User: The target is a DUF6593 domain-containing protein from Exidia glandulosa HHB12029: MELAFTGCGPLNAVVASKNDEISYSIRTAYSLSKMSTTISHTRDGGRVALIEWPAFGPNLLTLGEERVSPSSSSTSSSSSIRVGTYLKRETWYSNSRSFEYDGTLYTWVDVPFKSLRLVADGEKVPIAVLTECPFKKTRLSISTEGLVSVNSDTILVTALIMLHKRRQRRKKRHAASGGGP

The starting binder is a nanobody, numbered sequentially along its chain: QVQLVESGGGVVQTGDSLMLSCTVSGHIPSNHLVGWFRQTPRKQREFVAAINWYENVAIYGNSVKGRFTVSRDNAKNMVYLRMNSLKPEDTAVYFCAVIRQVLFKPPSPENADYWGQGTQVTVSS

Predicted complex (target, then binder):
């Protein structure tokens, strides 16, 4: 399955399959102290995740919408947790990050000048590939094995986090060279 | 409201195949799956298989991978569970459910917002 990003950038886009079987809306609100990115299903606006990118401090992830519970007498709200709790660095010197899903470790392999690749522990073939190309839409490709192993929401949210972190590193390099935007 | 009605349970022999059906009434949110859990008398409900109503993407529990197939027919508002190579340990009450997806976690009973009544499957030795 291939998802194409359509919009002004990966944090303000519609991400959809060719026949719109999968479609996400990604919208970012800006303030002086942070950006807030909401990822939703396009079909009914159901929120998948909220990601907060503060100017100072850790990035925060709030999962989905509040769970419907018939036994609850009070409103429960989702709490924010550090992105690093769900998507951990492989090593201190690597930009690669890992998450656990159903007892299996998955790693987004982040090697400079290469597409981002999601690989299950002990496997060589990626289950997902996120590709940026000049003058082409960003694409997220998910293999048949990937689709049955990890839900697409988790693959997309982790892919976006990896892509944004990669782009932030590019920005920091430009600012350090004296060419501030 | 969502309503779920299972059918197709029964008594079969080891190695047989059986197909369960679930009739789905109402709106299924995009962040939900429709699928199956099973329960034996002394155990918690175990995830079996589920499918995204809109994406036609299936997820399977480890104990049933390669033997069971979940599918959907949106024109008929149906979800199916085809069970092949049945074993005595597959004996359980099977429940259709509407399951809220949670990032980083597989489907679990605490995230099921709606349940069917259940249908008994018994696999004889």
């Amino acid at each position: 399955m291939e998802l194409a990003f359509t919009g002004c950038g990966p944090l303000n886009a519609v991400v959809a399959s060719k026949n719109d079987e999968i479609s996400y809306s990604i919208r970012t609100a800006y303030s002086l102290s942070k950006m807030s990115t909401t990822i939703s299903h396009t079909r009914d606006g159901g929120r998948v995740a909220l990601i907060e990118w503060p100017a100072f401090g850790p990035n925060l992830l709030t999962l989905g919408e509040e769970r419907v519970s018939p036994s609850s007498s009070s409103t429960s709200s989702s709490s924010s947790i550090r992105v690093g709790t769900y998507l951990k660095r492989e090593t201190w010197y690597s930009n690669s990050r890992s998450f656990e899903y159903d007892g299996t470790l998955y790693t987004w392999v982040d090697v400079p000048f290469k597409s981002l690749r999601l690989v299950a522990d002990g496997e060589k073939v990626p289950i997902a590939v996120l590709t940026e190309c000049p003058f082409k839409k960003t694409r997220l490709s998910i293999s048949t094995e990937g689709l049955v192993s990890v839900n697409s929401d988790t693959i997309l949210v982790t892919a976006l986090i990896m892509l944004h972190k990669r782009r932030q590193r590019r920005k920091k390099r430009h600012a350090a060279s004296g060419g501030g935007p | 409201q969502v309503q779920l009605v299972e059918s197709g349970g029964g008594v079969v022999q080891t190695g047989d195949s059986l197909m369960l059906s679930c009739t789905v009434s109402g709106h299924i949110p995009s962040n939900h799956l429709v699928g199956w859990f099973r329960q034996t008398p002394r155990k918690q409900r175990e995830f079996v298989a589920a499918i995204n109503w809109y994406e036609n993407v299936a997820i399977y529990g480890n104990s049933v991978k390669g033997r069971f197939t979940v599918s959907r027919d949106n024109a008929k508002n149906m979800v199916y569970l085809r069970m092949n190579s049945l074993k005595p340990e597959d004996t359980a009450v099977y429940f259709c459910a509407v399951i809220r997806q949670v990032l980083f976690k597989p489907p679990s009973p605490e995230n099921a917002d709606y349940w069917g009544q259940g249908t008994q499957v018994t696999v004889s030795s």

Where do they meet?

Reply: The binder's CDR3 lies against a largely hydrophobic target patch including Leu61, Leu63, Tyr86, Phe99 and Thr154, and reaches the loop bearing Arg67. CDR1 and CDR2 meet the target around Ile22, His41, Arg43 and Asp44. All structures and binding outcomes here are computed, not measured.

User: The first mutant changes binder Tyr54 to Ser, Glu55 to Asp and Leu103 to Phe. The originals touch target Arg43, Ile22 and the hydrophobic patch, respectively. Would this hurt the binder's grip?

Reply: Yes, it is predicted to weaken binding. No reliable pose emerges, and none of the three substitutions can be singled out.

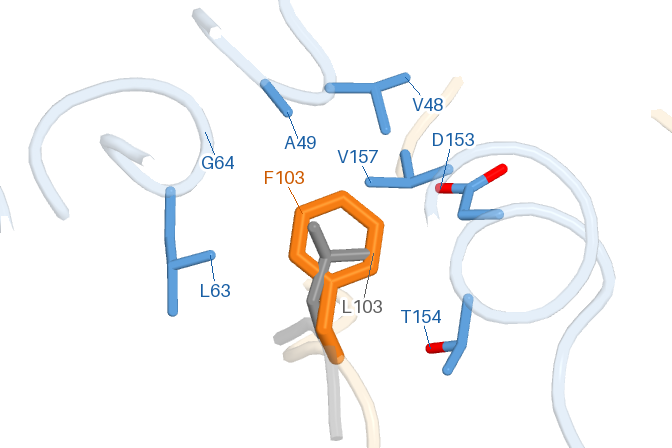
Leu103 to Phe near target Val48, Leu63 and Thr154, with the old side chain gray, the new one orange and target residues blue. In every panel, a dashed line is a polar contact in that particular model; some don't hold up in repeat predictions, and the text doesn't count them.

User: Binder Ser30 hydrogen-bonds to target Asp44, Arg100 sits against the like-charged Arg67, and Asp113 grazes Arg67 and Val68. Say whether Ser30 to Gly, Arg100 to Ile and Asp113 to Leu together help or hurt.

Reply: They hurt, by prediction, leaving the pose uncertain. Losing the serine hydroxyl may outweigh any relief of charge repulsion. The starting design remains the incumbent, the best so far.

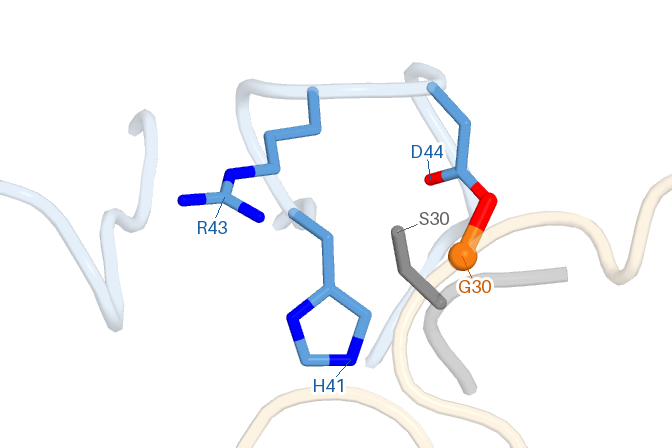
Ser30 to Gly beside target His41, Arg43 and Asp44.

User: In CDR2, Glu55 rests on target Ile22. Sort Glu55 to Ile: stronger binder, weaker binder or no change?

Reply: A stronger binder in the model, and the new incumbent. Ile55 touches target Glu21 and Ile22. It probably suits the nonpolar Ile22 better while removing a negative charge near Glu21.

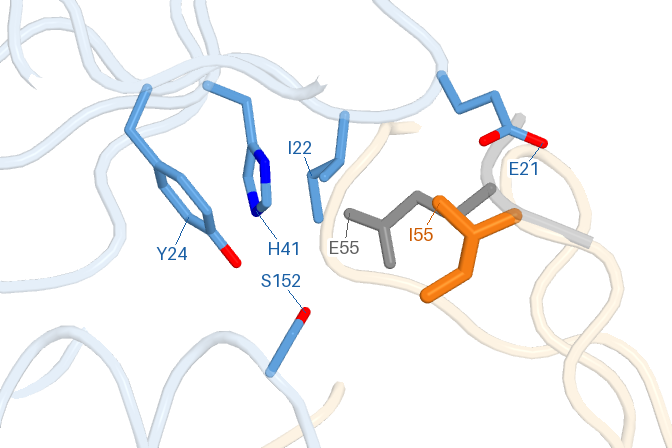
Glu55 to Ile among target Glu21, Ile22 and Tyr24.

User: Next come Ser30 to Asn, Glu110 to Leu and Asp113 to Trp. Ser30 contacts target His41 and Asp44, Glu110 makes a backbone hydrogen bond to Arg67, and Asp113 now forms a salt bridge with Arg67. Is binding left intact?

Reply: Yes, and predicted binding improves greatly, so all three carry forward. Asn30 keeps only a backbone bond to Asp44. Leu110 pairs backbones with Arg67 and lies against target Ser69 and Pro70, while Trp113 bonds to Arg67 through the backbone and covers it and Thr75. Elsewhere, binder Val102 gains a bond to target Asn151, and the Arg100 repulsion disappears. Broader packing on this loop plausibly outweighs the lost salt bridge, though no substitution is isolated.

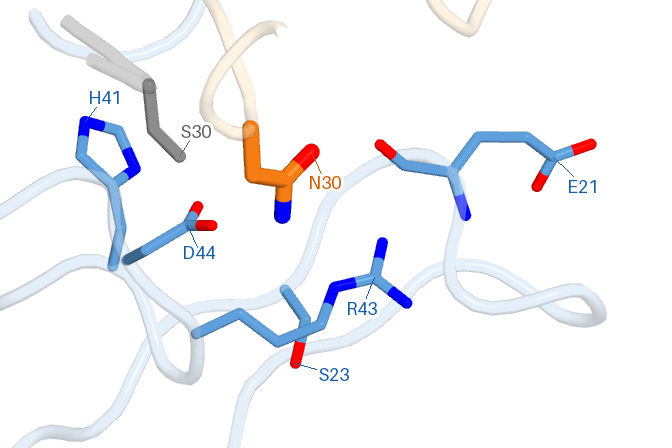
Ser30 to Asn near target His41, Arg43 and Asp44.

User: Binder Ile55 now touches target Met1, Glu21, Ile22 and Leu147. Lys105 forms a salt bridge with Glu66, and Leu110 lies along the Arg67 loop. With Ile55 to Val, Lys105 to Arg and Leu110 to Glu, is the binder stronger or weaker?

Reply: Much weaker, as predicted, with no dependable pose. Reduced nonpolar packing at 55 or 110 could be responsible, as could the bulkier arginine.

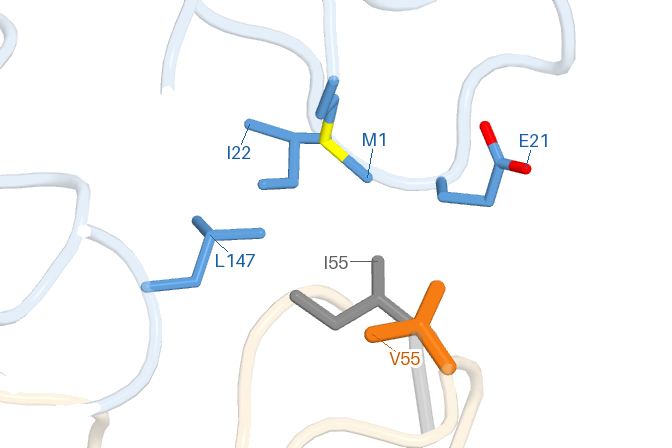
Ile55 to Val among target Met1, Glu21, Ile22 and Leu147.

User: Besides Ile55's contacts, binder Val57 touches target Leu147 and Val148, and Val102 meets Glu66 and Asn151. How do Ile55 to Thr, Val57 to Ile and Val102 to Ala alter recognition?

Reply: Predicted recognition worsens sharply, and the binder cannot be placed with confidence. These modest changes in size and polarity may together spoil a close fit.

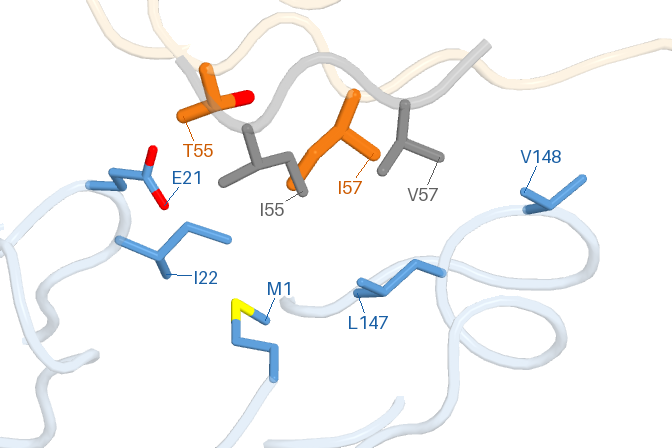
Ile55 to Thr and Val57 to Ile by target Ile22, Leu147 and Val148.

User: Binder Asn30 has its backbone bond to target Asp44, Gln101 rests on Asn151, and Trp113 covers Arg67 and Thr75. Would Asn30 to Ser, Gln101 to Asp and Trp113 to Val hurt the grip?

Reply: Yes, a large loss is predicted, without a credible pose. Valine offers far less surface than tryptophan, and Asp101 adds a charge, so either might contribute.

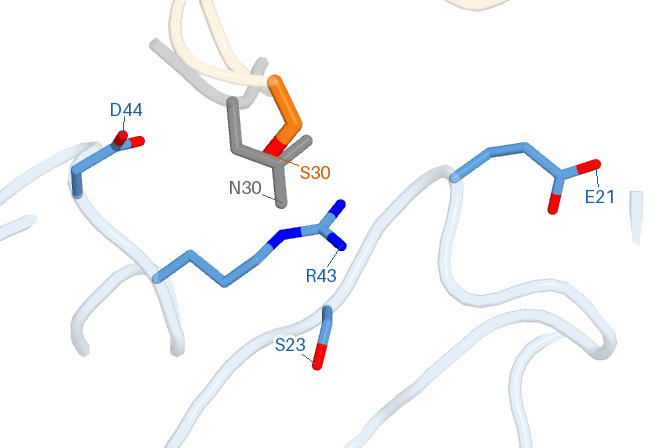
Asn30 to Ser near target Glu21, Arg43 and Asp44.

User: Say whether Ile55 to Tyr alone helps or hurts, given the isoleucine's contacts with target Met1, Glu21, Ile22 and Leu147.

Reply: It hurts predicted binding badly. Tyr55 keeps Glu21 and Ile22 but loses Met1 and Leu147, suggesting that a long aromatic side chain fits poorly where compact isoleucine sits well.

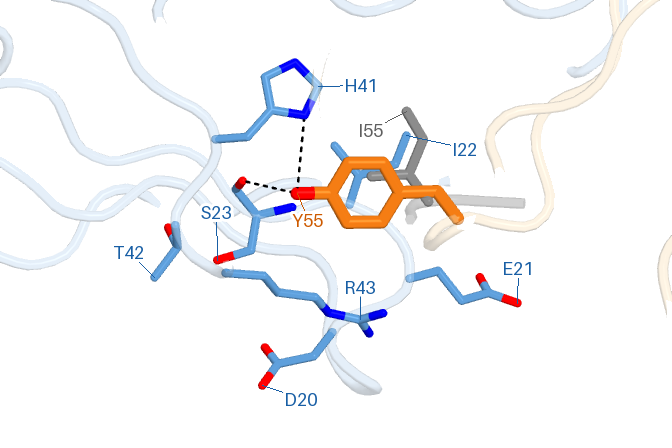
Ile55 to Tyr near target Glu21, Ile22 and His41.

User: Binder Ala58 in CDR2 only brushes target Val148. Where does Ala58 to Leu fall: stronger, weaker or unchanged?

Reply: Far weaker in the prediction, with no trustworthy pose. So faint a contact does not explain this; leucine may disturb the binder's own loop.

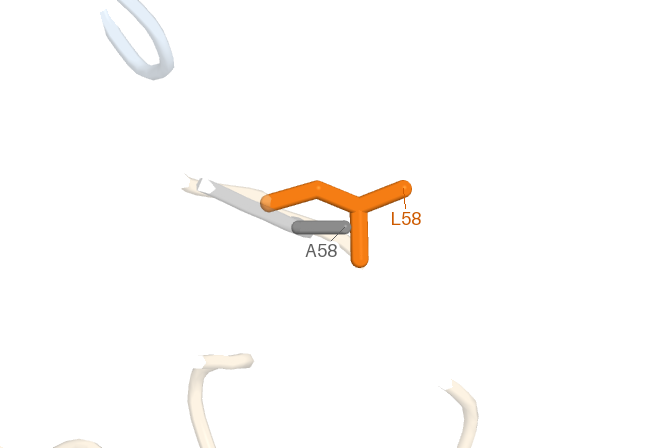
Ala58 to Leu, with no target residue close enough to be drawn.

User: Binder Asn30 still bonds to target Asp44, while Tyr54 now just grazes Glu21. Do Asn30 to Ser and Tyr54 to Asp leave binding intact?

Reply: Yes, and modelled binding improves, making this the incumbent. Ser30 touches target His41 and hydrogen-bonds to Arg43 and Asp44, Asp54 forms a salt bridge with Arg43, and binder Arg100 gains a bond to the Glu65 backbone. The pair seems to complement this polar patch. Serine at 30 is therefore unlikely to explain the earlier triple mutant's loss by itself.

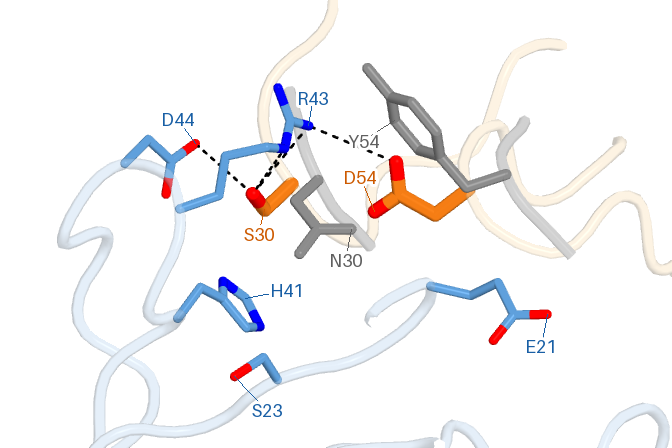
Asn30 to Ser and Tyr54 to Asp by target His41, Arg43 and Asp44.

User: Binder Val57 touches target Leu147 and Val148, and Phe104 contacts Leu61, Leu63, Tyr86, Phe99, Thr154 and Thr158. With Val57 to Glu and Phe104 to Glu, would you call the result stronger or weaker?

Reply: Much weaker by prediction, and no pose is convincing. Both put a charge against nonpolar surface, where shedding water is likely to be costly.

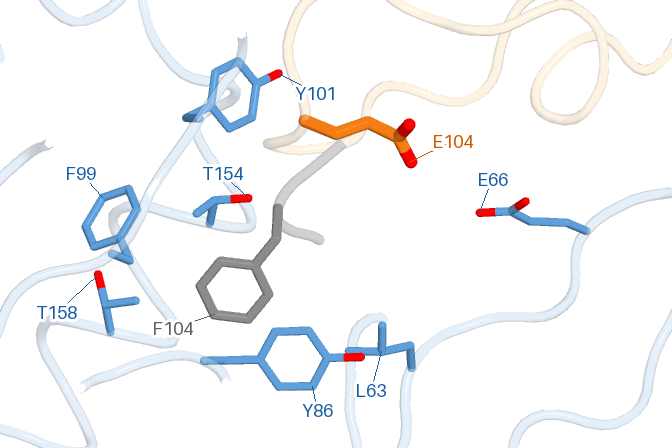
Phe104 to Glu among target Leu63, Tyr86, Phe99 and Thr154.

User: Binder Ile28 makes a backbone bond to target Arg43, Leu103 touches Leu63, Asp153, Thr154 and Val157, and Pro109 rests on Pro70. How do Ile28 to Arg, Leu103 to Phe and Pro109 to Arg affect recognition?

Reply: It is expected to worsen greatly, and the pose is unresolved. Added positive charge near target Arg43, crowding at 103 and a looser CDR3 are all possible causes.

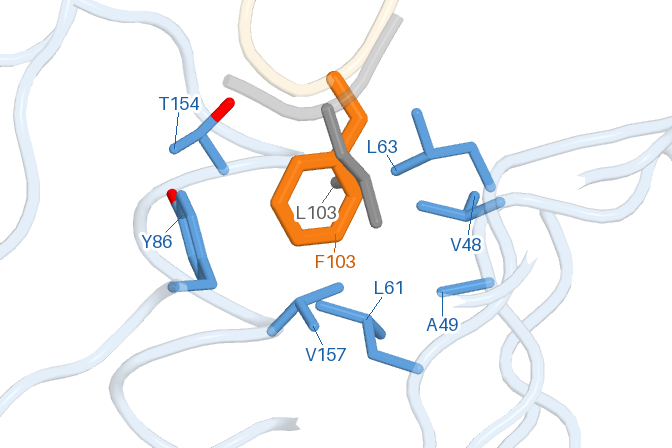
Leu103 to Phe near target Leu61, Leu63, Thr154 and Val157.

User: Binder Leu103 and Phe104 share the hydrophobic patch, and Trp113 covers target Arg67 and Thr75. Would Leu103 to Phe, Phe104 to Leu and Trp113 to Tyr hurt the grip?

Reply: Yes, the modelled grip is far weaker. Phe103 spreads onto target Leu61, Tyr86 and Thr158, leaving Leu104 only Tyr86 and Phe99, while Tyr113 hardly reaches Arg67. Binder Lys105 loses its salt bridge to Glu66, and Leu110 its backbone pairing with Arg67. Together the substitutions appear to unseat CDR3.

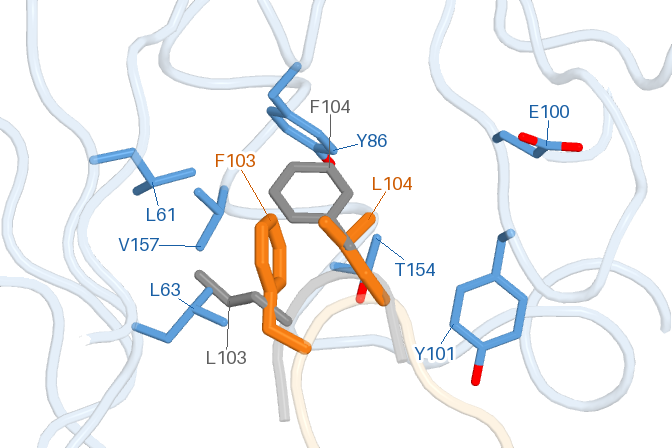
Leu103 to Phe and Phe104 to Leu by target Leu61, Leu63 and Tyr86.

User: In CDR1, Asn31 touches target His41 and hydrogen-bonds to Ser152 and Asp153. Does Asn31 to Leu help or hurt?

Reply: Neither: predicted binding is about the same, so the incumbent keeps Asn31. Leu31 nestles against target Ile22, Tyr24 and His41, and binder Gln101 takes over bonding to Ser152. Binder Ser30 gains a bond to His41, while Phe104 loses touch with Leu63. The gains and losses seem to cancel.

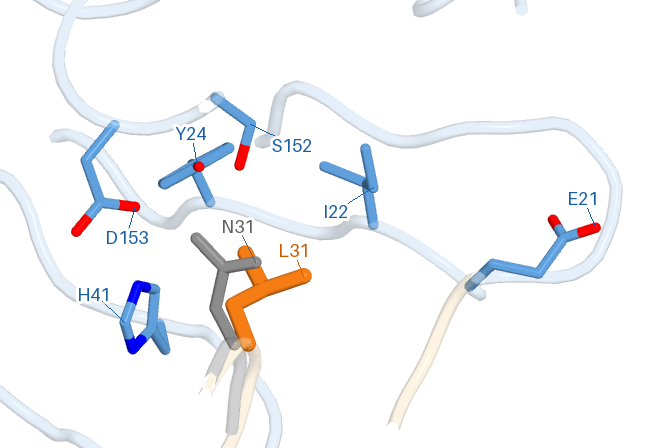
Asn31 to Leu among target Ile22, Tyr24, His41, Ser152 and Asp153.

User: Binder Leu103 sits against target Leu63, Asp153, Thr154 and Val157. Sort Leu103 to Tyr: stronger, weaker or no change?

Reply: A far weaker binder is predicted, with no reliable pose. The ring and its hydroxyl probably fit this pocket poorly. Every mutant with phenylalanine here also fares worse, though always alongside other substitutions.

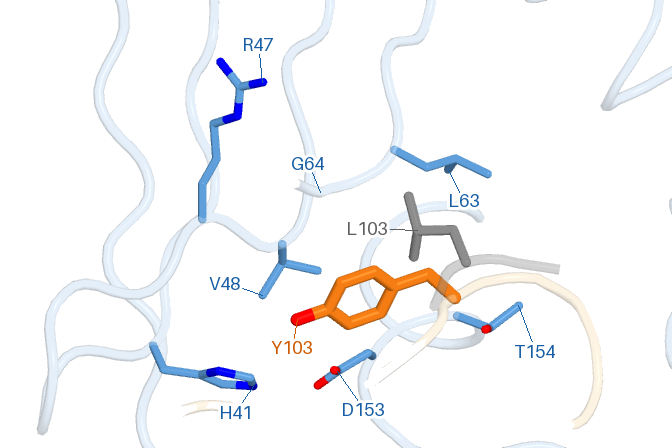
Leu103 to Tyr near target Val48, Leu63, Asp153 and Thr154.

User: Which design is best overall?

Reply: The incumbent, carrying Tyr54 to Asp, Glu55 to Ile, Glu110 to Leu and Asp113 to Trp, with Ser30 restored. Its predicted interface is confident and far better than the start's: QVQLVESGGGVVQTGDSLMLSCTVSGHIPSNHLVGWFRQTPRKQREFVAAINWDINVAIYGNSVKGRFTVSRDNAKNMVYLRMNSLKPEDTAVYFCAVIRQVLFKPPSPLNAWYWGQGTQVTVSS

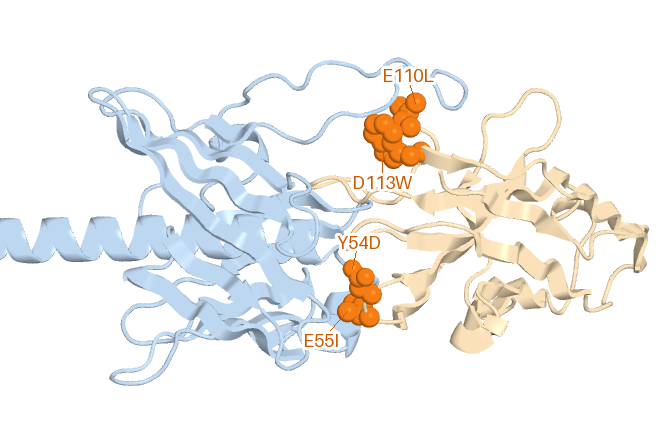
The final complex, with the target pale blue, the binder pale orange and side chains differing from the start as orange spheres.

User: What does this target want from a binder?

Reply: The predictions favor binder Leu103 and Phe104, in that order, in the hydrophobic patch, and compact nonpolar Ile55 and Val57 by target Ile22, Leu147 and Val148. Along the target's Arg67 loop, they favor broad packing from Leu110 and Trp113, with Lys105 pairing with Glu66. Around target Arg43 and Asp44, they favor small polar partners, Ser30 and Asp54. Binder position 31 accepts either asparagine or leucine.

Single substitutions argue against tyrosine at 55 or 103 and leucine at 58. Combined ones suggest, less certainly, avoiding charges at 57 and 104 and smaller side chains at 104 and 113.